# Reading an antibody interface on a bacterial cold shock protein, one change at a time

The target is a cold shock domain-containing protein from a Poribacteria bacterium.

Target sequence: MIEKKISHLLRRTQGQIKWFDENKGYGFIISEEHYHREIFVHKSQIMDDSISLKPCQKVKFDIRQTNKGLSAVNVVPIKEWE

Starting antibody, heavy and light variable domains, each numbered sequentially from its first residue: VH: DVKLVESGGGLVKLGGSLKLSCAASGFTFSDYWMSWVRQTPEKRLELVATINPDSSIIYHPDTMKGRFTISRDNAKNTLYLQMSSLKSEDTALYYCARGDDYYDTILAYWGQGTTLTVSS VL: DVVMTQTPLSLPVSLGDPASISCRSSQSLEAGPFGDSLHWYLQKPGQSPKLLIYKASNRASGVPDKFSGSGSGTDFTLKISRVEAEDQGVYFCSQNYKPRITFGGGTKLEIK

Predicted starting complex, target first:
């Protein structure tokens, strides 16, 4: 029942890259939500291949509850000049 | 029951334009990634375009860029594909498909397709 | 673009025999907590593709357990333990990494 699992997706939110390890293919985002949680992100969810995921890069993303905890999905950069 | 019905296919001359529609029902359309996938006369499957729930993330393969535009109207539960500068290689059966996994877009539900034929 | 290489292109099989189909990707499909982004479909004659296996090894709803998927990273296999007439059709693999979906070339399974 893939359909019902998708319906639990959290609302789109903002944060910034804490760190990203390009060799391991994952890192963490600091969410701007009330808790300022560190949210795991895998490279498969970085939607723009052309950006460098440097610390403090602002991003938009969705949060997905997984059996291993919260993970960021559909991550896109927020352009600084906008 | 999930239902996807494509329409708007037909015969079009080289260089012409056509807009395909996909009417969706039986699910909350605005929650899902949606895709257009075509099947060539040689039976190969190719992604044409994909779009997320709020239209903020759109992908077209390089061979489709500039010629095809995916869009959606969540109020009407309808997915669209605007095609222009049509080439003979665009002749295919065009499917509308629902992505069932928000982060992977597993194509679990497909319409029956609408045929586009591009003639010289 | 991620290239999916599917073999064999044609698979004649005797009734009741096992079948095996290979799918190889040009890049790793590993997606961390989300599993491998590799899916299998069957398209029976005159029908739309139908999902068989998602995320390499998970059977879709209603799919018999004679279908099994295995593999990881770049190399994946679909197995059918005993082929029956209703299993005929074209099998496709797909990768959906960053929803930039690409498909294998297909494997036509026929009873010989």
């Amino acid at each position: 029942m893939i359909e019902k699992k998708i319906s639990h997706l959290l609302r789109r939110t903002q944060g910034q890259i804490k760190w990203f390890d390009e060799n391991k293919g994952y890192g963490f985002i600091i969410s701007e939500e009330h808790y300022h949680r560190e949210i795991f992100v895998h490279k498969s969810q970085i939607m723009d291949d052309s950006i460098s995921l440097k610390p403090c890069q602002k991003v938009k993303f969705d949060i997905r509850q997984t059996n291993k905890g919260l993970s960021a999905v559909n991550v896109v950069p927020i352009k600084e000049w906008e | 029951d999930v239902k996807l019905v494509e329409s708007g296919g037909g015969l079009v001359k080289l260089g012409g334009s056509l807009k395909l529609s996909c009417a969706a029902s039986g699910f909350t359309f605005s929650d899902y990634w949606m895709s257009w996938v075509r099947q060539t006369p040689e039976k190969r499957l190719e992604l044409v375009a994909t779009i997320n729930p709020d239209s903020s993330i759109i992908y077209h393969p390089d061979t489709m860029k500039g010629r095809f535009t995916i869009s959606r109207d969540n109020a009407k539960n309808t997915l669209y594909l605007q095609m222009s500068s049509l080439k003979s290689e665009d002749t295919a059966l065009y499917y509308c498909a629902r992505g069932d996994d928000y982060y992977d877009t597993i194509l679990a539900y497909w319409g029956q397709g609408t045929t586009l034929t591009v003639s010289s | 673009d991620v290239v999916m290489t599917q073999t064999p292109l044609s698979l004649p099989v005797s009734l009741g025999d096992p079948a095996s189909i290979s799918c190889r990707s040009s890049q790793s499909l590993e997606a961390g907590p989300f599993g491998d982004s590799l899916h299998w479909y069957l398209q029976k004659p005159g029908q739309s593709p139908k999902l068989l296996i998602y995320k390499a090894s998970n059977r879709a709803s209603g799919v018999p357990d004679k279908f099994s998927g295995s593999g990881s990273g770049t190399d994946f296999t679909l197995k059918i333990s005993r082929v029956e007439a209703e299993d005929q059709g074209v099998y496709f693999c797909s990768q959906n990494y960053k929803p930039r979906i690409t498909f294998g070339g297909g494997t036509k399974l026929e009873i010989k």

The structures and the direction of every binding change described here are computer predictions; none has been confirmed by measurement.

## Leucine in place of light Lys98

The starting design is the first reference. Its light Lys98, in CDR-L3, packs against target Ser44 and Ile46, hydrogen-bonds to the backbone of Ile46 and forms a salt bridge with Asp49. This step puts leucine there.

Predicted binding is weaker, so the reference stays. Leu98 packs on target Met47 instead, and a few heavy- and light-chain contacts with target Ile2 disappear. The likely reason is that leucine has no charge to pair with Asp49.

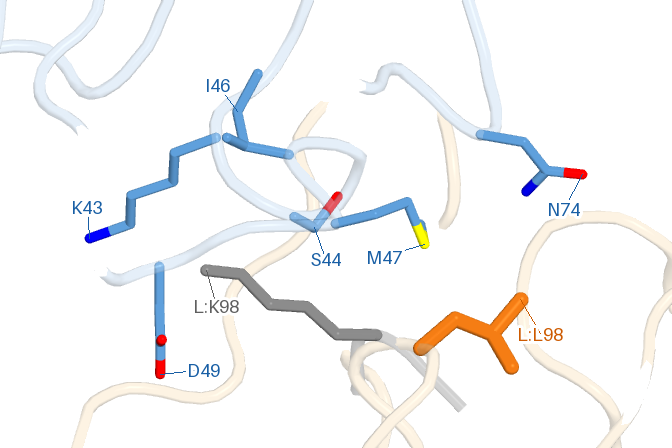
Leucine in place of light Lys98, with the old side chain gray, the new one orange and target residues including Ser44, Ile46, Met47 and Asp49 blue. These views use one predicted model apiece and draw its polar contacts as dashes; only those that persist from model to model count as bonds in the text.

## Glycine in place of heavy Tyr102

Heavy Tyr102 sits in CDR-H3. In the reference it hydrogen-bonds to target Asp62 and packs on Asp62, Val73 and Asn74. Glycine removes the whole side chain.

Predicted binding is about the same, and the change is not carried forward. Gly102 makes a hydrogen bond to Asn74 through its own backbone. Nearby, heavy Asp101 gains a salt bridge with target Arg64, while heavy Tyr103 loses its backbone hydrogen bond to Gln45. The new charge pairing may offset the lost tyrosine contacts.

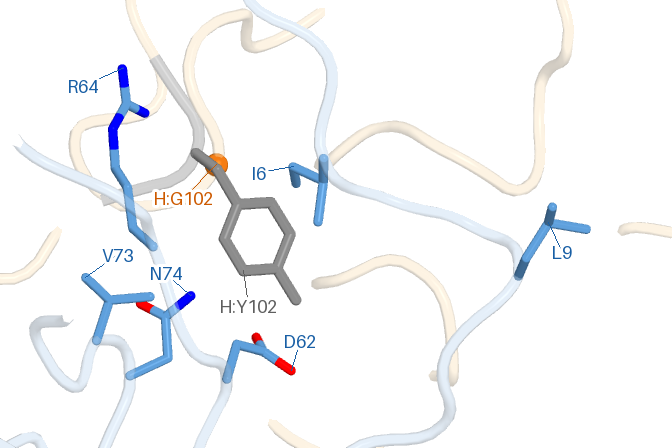
Glycine in place of heavy Tyr102, shown with target Asp62, Arg64, Val73 and Asn74.

## Proline in place of light Tyr97

Light Tyr97, in CDR-L3, lies against target Ser44. The change is to proline, a smaller side chain without the aromatic ring.

Predicted binding is weaker, and Tyr97 remains in the reference. Pro97 makes only slight contact with Ser44, Gln45 and Met47. Light Lys98 now reaches Met47, but light Phe34 no longer packs on Ser71. A plausible reading is that proline covers too little of the surface that tyrosine covered.

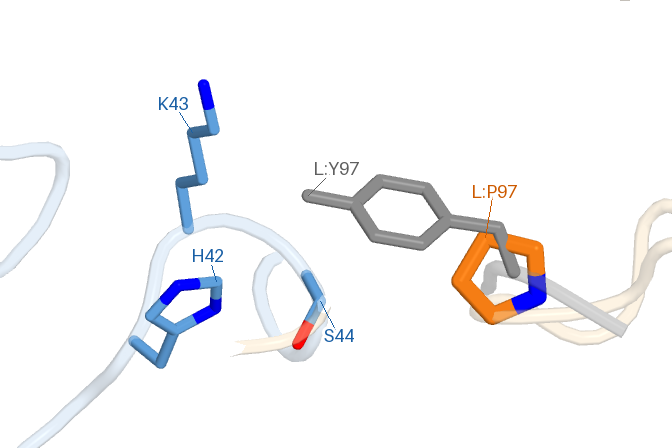
Proline in place of light Tyr97, shown with target His42, Lys43 and Ser44.

## Aspartate in place of light Ala31

Light Ala31, in CDR-L1, is a small residue that just grazes target His42 and Ser44. Aspartate is larger and negatively charged.

Predicted binding is much weaker, so alanine stays. The model cannot place this variant reliably on the target, which leaves no trustworthy new contacts to read. Perhaps the added size or charge is poorly tolerated here, but the slight contacts of Ala31 do not explain so large a drop.

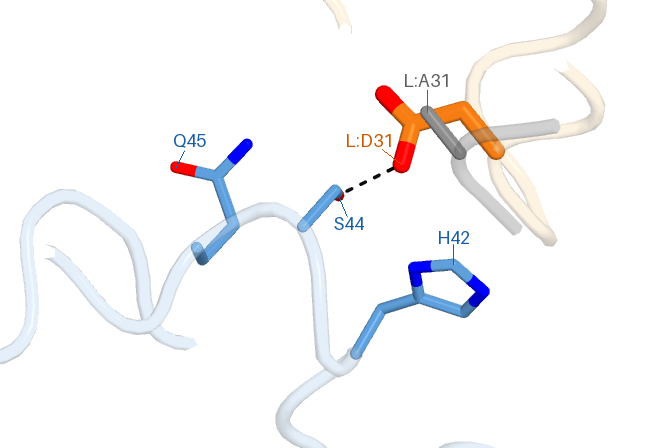
Aspartate in place of light Ala31, shown with target His42, Ser44 and Gln45.

## Asparagine in place of heavy Ser56, with lysine in place of heavy Tyr103

Two heavy-chain residues change together. Ser56, in CDR-H2, lightly touches target Arg12. Tyr103, in CDR-H3, packs on target Arg64 and Val73, and its backbone hydrogen-bonds to Gln45.

Predicted binding is much weaker, and neither change is kept. Again there is no dependable placement of the antibody. Lysine brings positive charge towards Arg64, which may contribute, but this step cannot separate its effect from that of Asn56.

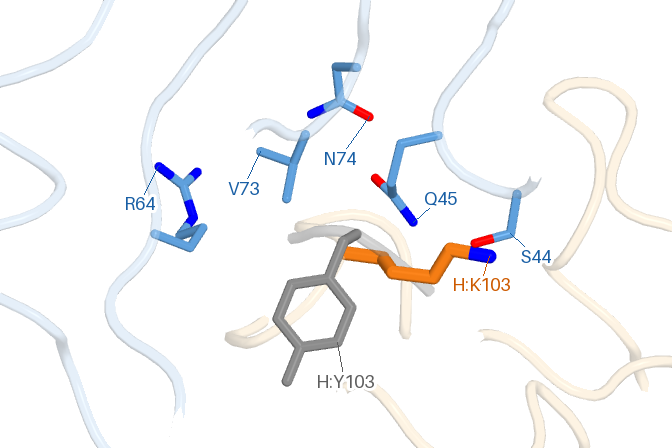
Lysine in place of heavy Tyr103, shown with target Gln45, Arg64, Val73 and Asn74.

## Aspartate in place of light Lys98

This step returns to light Lys98, with its contacts to target Ser44, Ile46 and Asp49. Aspartate reverses the charge at that position.

Predicted binding is much weaker, a larger loss than with leucine, and the reference is unchanged. The model gives no reliable new contacts. Repulsion is a reasonable inference: a negative side chain would face Asp49, where the lysine had an opposite charge to pair with.

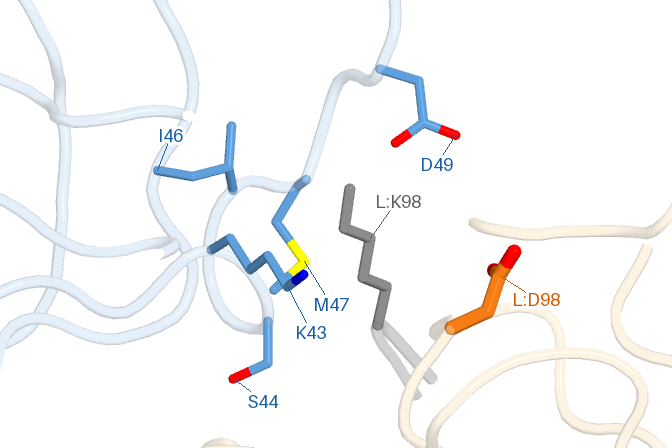
Aspartate in place of light Lys98, laid onto the earlier design's pose, with target Ser44, Ile46, Met47 and Asp49.

## Leucine in place of light Pro33

Light Pro33, in CDR-L1, packs on target Phe40. Leucine is also nonpolar, but bulkier and more flexible.

Predicted binding is much weaker, so Pro33 stays. The variant has no trustworthy placement. Since both residues are nonpolar, a loss of greasy character cannot be the explanation, and the contacts offer no clear alternative.

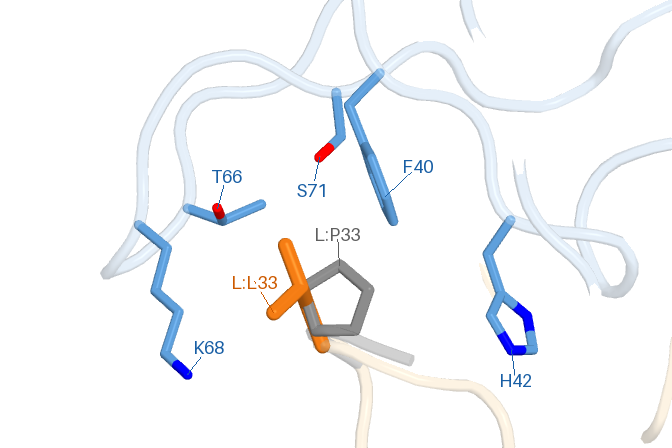
Leucine in place of light Pro33, shown with target Phe40, His42, Thr66 and Ser71.

## Histidine in place of heavy Asp31

Heavy Asp31, in CDR-H1, sits at the edge of the interface with only a faint contact to target Ile6. Histidine replaces its acidic side chain with an aromatic ring.

Predicted binding is about the same, and Asp31 is retained. His31 packs on target Leu10. That added contact appears to bring no clear benefit.

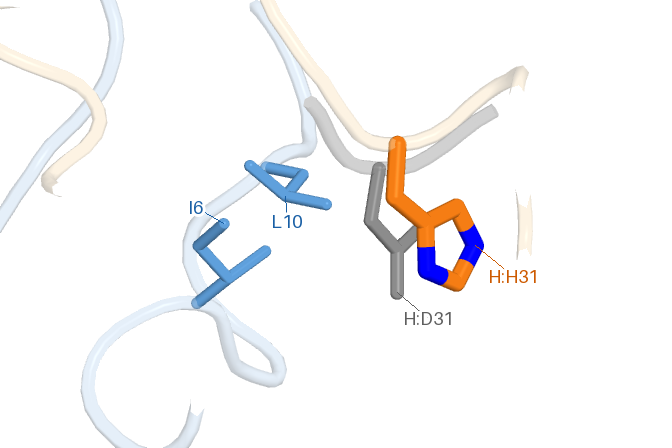
Histidine in place of heavy Asp31, shown with target Ile6 and Leu10.

## Tyrosine in place of light Pro33, with threonine in place of light Arg100

Pro33 packs on target Phe40, as before. Arg100, in CDR-L3, hydrogen-bonds to the backbone of target Met47 and forms a salt bridge with Asp49. Both light-chain residues change in this step.

Predicted binding is much weaker, and the reference keeps both original residues. No dependable contacts can be read for the variant. Threonine lacks the charge needed to pair with Asp49, but the drop belongs to the pair of changes and cannot be divided between them.

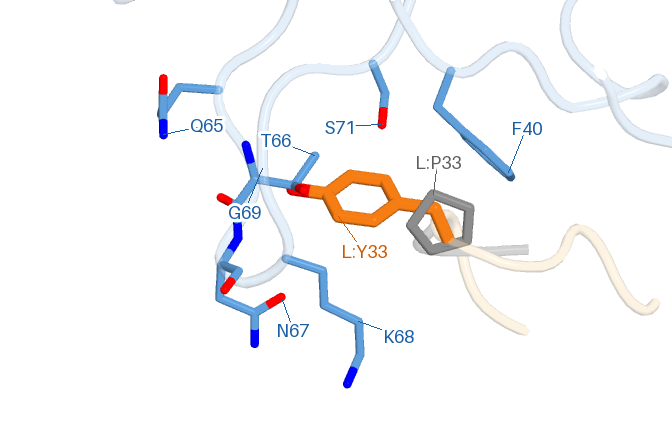
Tyrosine in place of light Pro33, laid onto the earlier design's pose, with target Phe40, Thr66, Lys68 and Ser71.

## Leucine in place of heavy Ile57, with arginine in place of light Lys98

Heavy Ile57, in CDR-H2, packs on target Asn74 and Val76. Light Lys98 still has its contacts with Ser44, Ile46 and Asp49. Both replacements preserve the general character of the old residue: nonpolar for nonpolar, positive for positive.

Predicted binding is weaker, and the pair is set aside. Leu57 keeps the same target contacts. Arg98 instead packs on Met47 and hydrogen-bonds to Asn74, without the salt bridge to Asp49. Elsewhere, light Phe34 loses Ser71 and light Arg100 loses its hydrogen bond to the Met47 backbone. The shifted contacts of Arg98 are a possible cause, though Leu57 cannot be excluded.

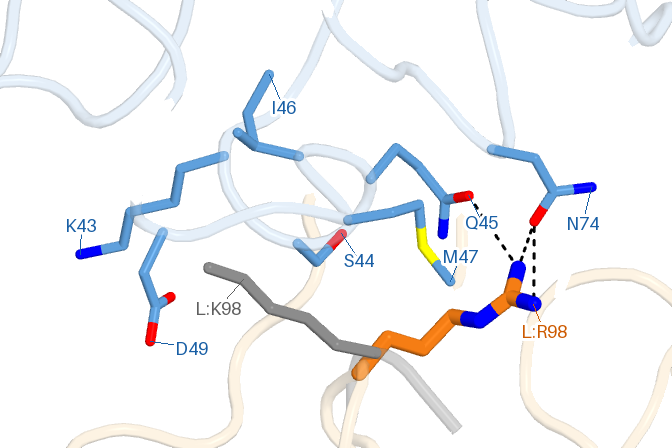
Arginine in place of light Lys98, shown with target Ser44, Ile46, Met47, Asp49 and Asn74.

## Methionine in place of light Arg100

Now light Arg100 changes alone. Its side chain hydrogen-bonds to the Met47 backbone and pairs with Asp49. Methionine is long too, but uncharged.

Predicted binding is weaker, so arginine stays. Met100 has no lasting contact with the target. The loss of the positive charge is the simplest likely reason.

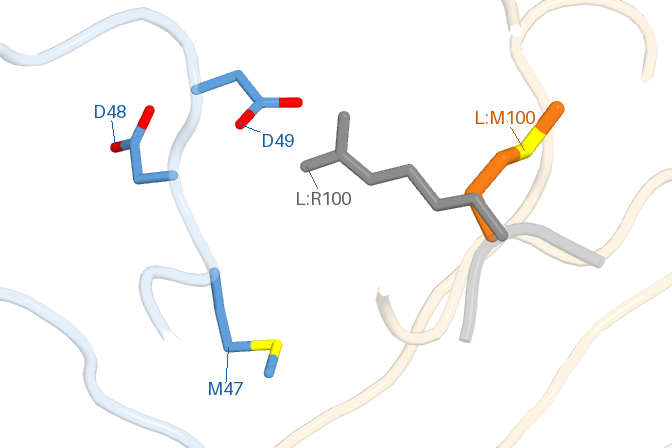
Methionine in place of light Arg100, shown with target Met47, Asp48 and Asp49.

## Proline in place of heavy Tyr32

Heavy Tyr32, in CDR-H1, has no lasting contact with the target. Proline is smaller and more rigid.

Predicted binding is stronger, and the design with Pro32 becomes the new reference. Pro32 itself still makes no steady contact. The differences lie elsewhere in the heavy chain: Asp31 pairs with target Arg11, Asp101 pairs with Arg64, and Tyr102 packs on Arg11. In exchange, Asp100 and Ile106 lose Ile2, and Tyr103 loses its backbone hydrogen bond to Gln45. The new salt bridges may help, but how Pro32 would bring them about is not evident from the contacts.

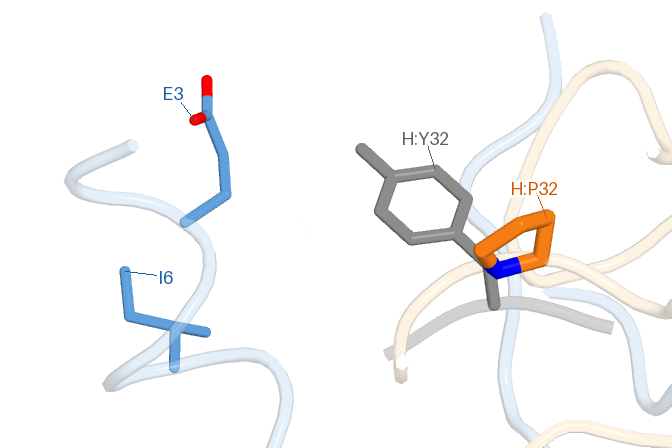
Proline in place of heavy Tyr32, shown with target Glu3 and Ile6.

## Glutamate in place of heavy Asp54, with proline in place of heavy Tyr102

In the new reference, heavy Asp54, in CDR-H2, only brushes target Arg12. Heavy Tyr102 packs on Arg11 and Asp62 and hydrogen-bonds to Asp62. Glutamate keeps the negative charge of Asp54 on a longer side chain, while proline removes the tyrosine's ring and hydroxyl.

Predicted binding is stronger, and both changes join the reference. Glu54 forms a salt bridge with Arg11 and packs on Arg12, despite lying near the like-charged Asp62. Pro102 hydrogen-bonds to Arg11 through its backbone. Heavy Asp31 gives up its pairing with Arg11, and heavy Tyr103 loses a hydrogen bond to the Ile63 backbone. Glutamate's extra length probably helps it reach Arg11, but the gain belongs to the pair as tested.

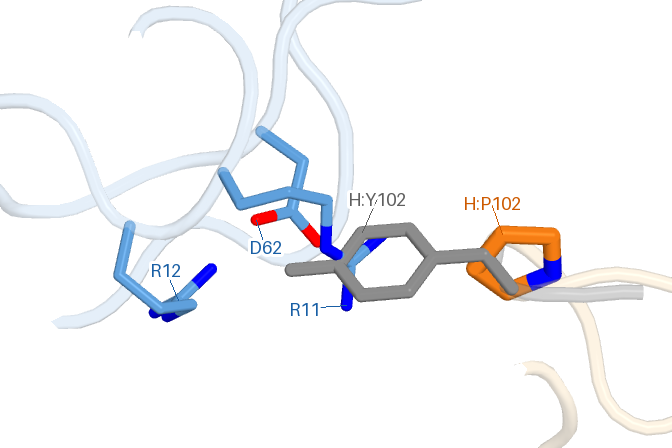
Proline in place of heavy Tyr102, shown with target Arg11, Arg12 and Asp62.

## Aspartate in place of light Tyr97

Light Tyr97 still packs on target Ser44 in the updated reference. This time aspartate takes its place.

Predicted binding is weaker, and tyrosine stays. Asp97 hardly meets Ser44. As with proline at this position, the likely loss is the broad contact of the tyrosine side chain.

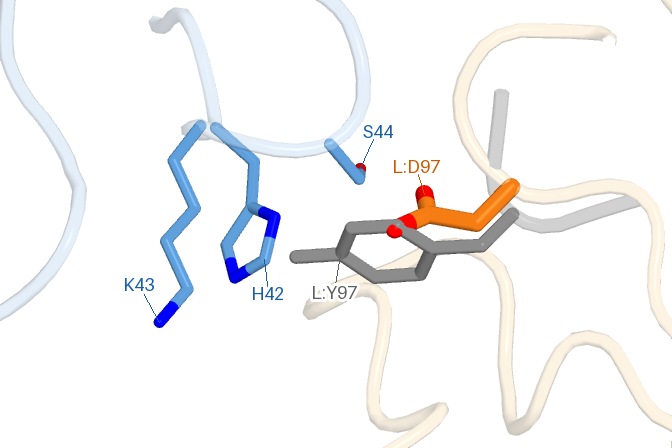
Aspartate in place of light Tyr97, shown with target His42, Lys43 and Ser44.

## Tyrosine in place of heavy Trp33

Heavy Trp33, in CDR-H1, packs on target Asn74. Tyrosine is also aromatic, but smaller.

Predicted binding is much weaker, so tryptophan remains. The variant cannot be placed with confidence. Lost bulk may matter, yet a single packing contact does not account for the size of the drop.

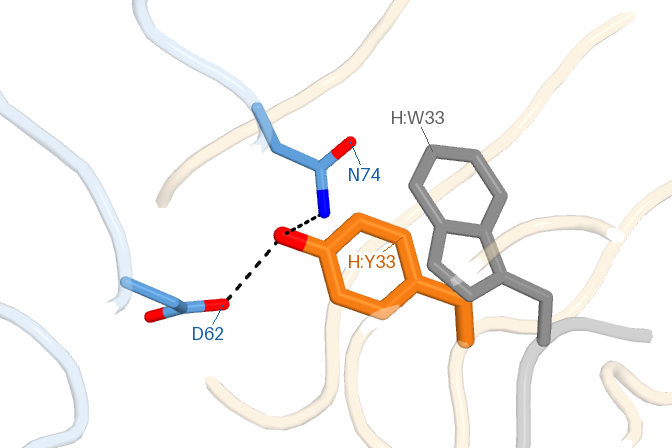
Tyrosine in place of heavy Trp33, shown with target Asp62 and Asn74.

## Lysine in place of light Pro99

Light Pro99, in CDR-L3, packs on target Met47. Lysine offers a longer side chain with a charged, polar end.

Predicted binding is stronger, and Lys99 enters the reference. It keeps the packing on Met47 and adds a hydrogen bond to Asn74, while light Arg100 regains its hydrogen bond to the Met47 backbone. Heavy Trp33 and Ile57 lose their packing on Asn74, and heavy Asp104 loses a salt bridge with Arg64. The added polar contact probably outweighs these losses.

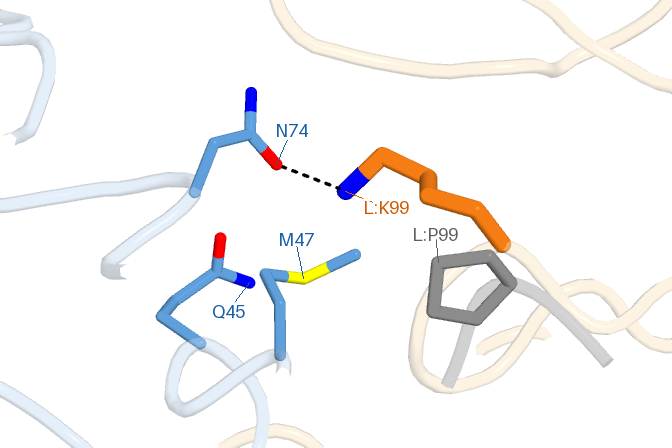
Lysine in place of light Pro99, shown with target Gln45, Met47 and Asn74.

## Aspartate in place of heavy Glu54

Heavy Glu54 packs on target Arg11 and Arg12 and forms a salt bridge with Arg11. This change restores the shorter aspartate of the starting design, leaving everything else in the reference intact.

Predicted binding is weaker, so glutamate stays. Asp54 barely reaches Arg12 and loses the salt bridge. Heavy Tyr103 gains packing on Arg11, but heavy Pro102 loses its backbone hydrogen bond there. With the charge unchanged, side-chain length is the likely difference.

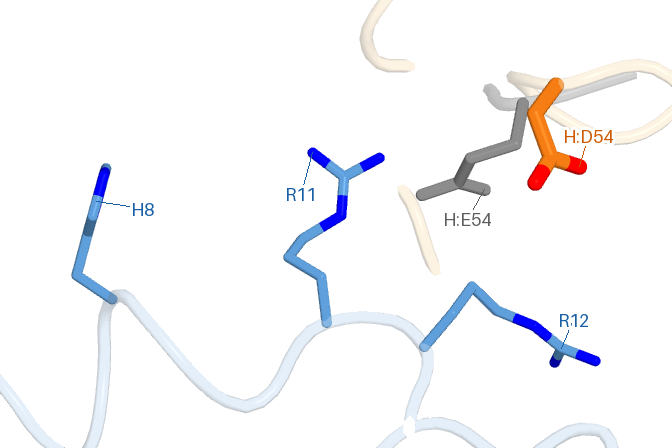
Aspartate in place of heavy Glu54, shown with target His8, Arg11 and Arg12.

## The final design

The best design carries heavy Pro32, Glu54 and Pro102, with light Lys99. Its predicted binding is much stronger than that of the starting design.

Final antibody, heavy and light variable domains: VH: DVKLVESGGGLVKLGGSLKLSCAASGFTFSDPWMSWVRQTPEKRLELVATINPESSIIYHPDTMKGRFTISRDNAKNTLYLQMSSLKSEDTALYYCARGDDPYDTILAYWGQGTTLTVSS VL: DVVMTQTPLSLPVSLGDPASISCRSSQSLEAGPFGDSLHWYLQKPGQSPKLLIYKASNRASGVPDKFSGSGSGTDFTLKISRVEAEDQGVYFCSQNYKKRITFGGGTKLEIK

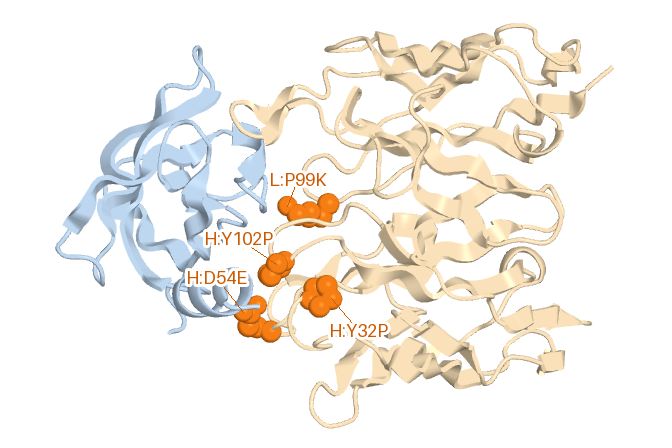
The whole final complex, with the target pale blue, the antibody pale orange and the side chains that differ from the start shown as orange spheres.

## What this target wants from a binder

The predictions favor matching charge on two sides of the site. Towards target Arg11 and Arg12, heavy position 54 favors a negative side chain long enough to reach: glutamate does better than aspartate when that change is tested alone. Towards Asp49 and the neighboring Met47 backbone, light position 100 favors arginine over uncharged methionine.

Light position 98 favors lysine. Leucine weakens predicted binding, and aspartate weakens it much more, so negative charge is best avoided there. Arginine shows that positive charge alone may not suffice, though it was tried only alongside a change at heavy Ile57. In the final model, Lys98 keeps its hydrogen bond to the Ile46 backbone, but its salt bridge with Asp49 is no longer seen.

Other positions depend on shape as well as charge. Light Tyr97 is preferred over proline and aspartate, consistent with a need for broad contact near Ser44. Light position 99 favors lysine, which can pack on Met47 and still reach Asn74. Light Pro33 lies against Phe40 and is best left alone: leucine is strongly unfavorable, and tyrosine also fails in a paired change. Light Ala31 and heavy Trp33 are similarly sensitive, for reasons the contacts do not settle.

Heavy position 102 is more forgiving. Glycine is neutral there, and proline is part of a favorable pair. Heavy Pro32 is favored without touching the target, a reminder that a residue outside the contact surface can still matter. Heavy Tyr103 packs beside Arg64 and Val73 in the final model; lysine there is a doubtful choice, although its only test also changed Ser56.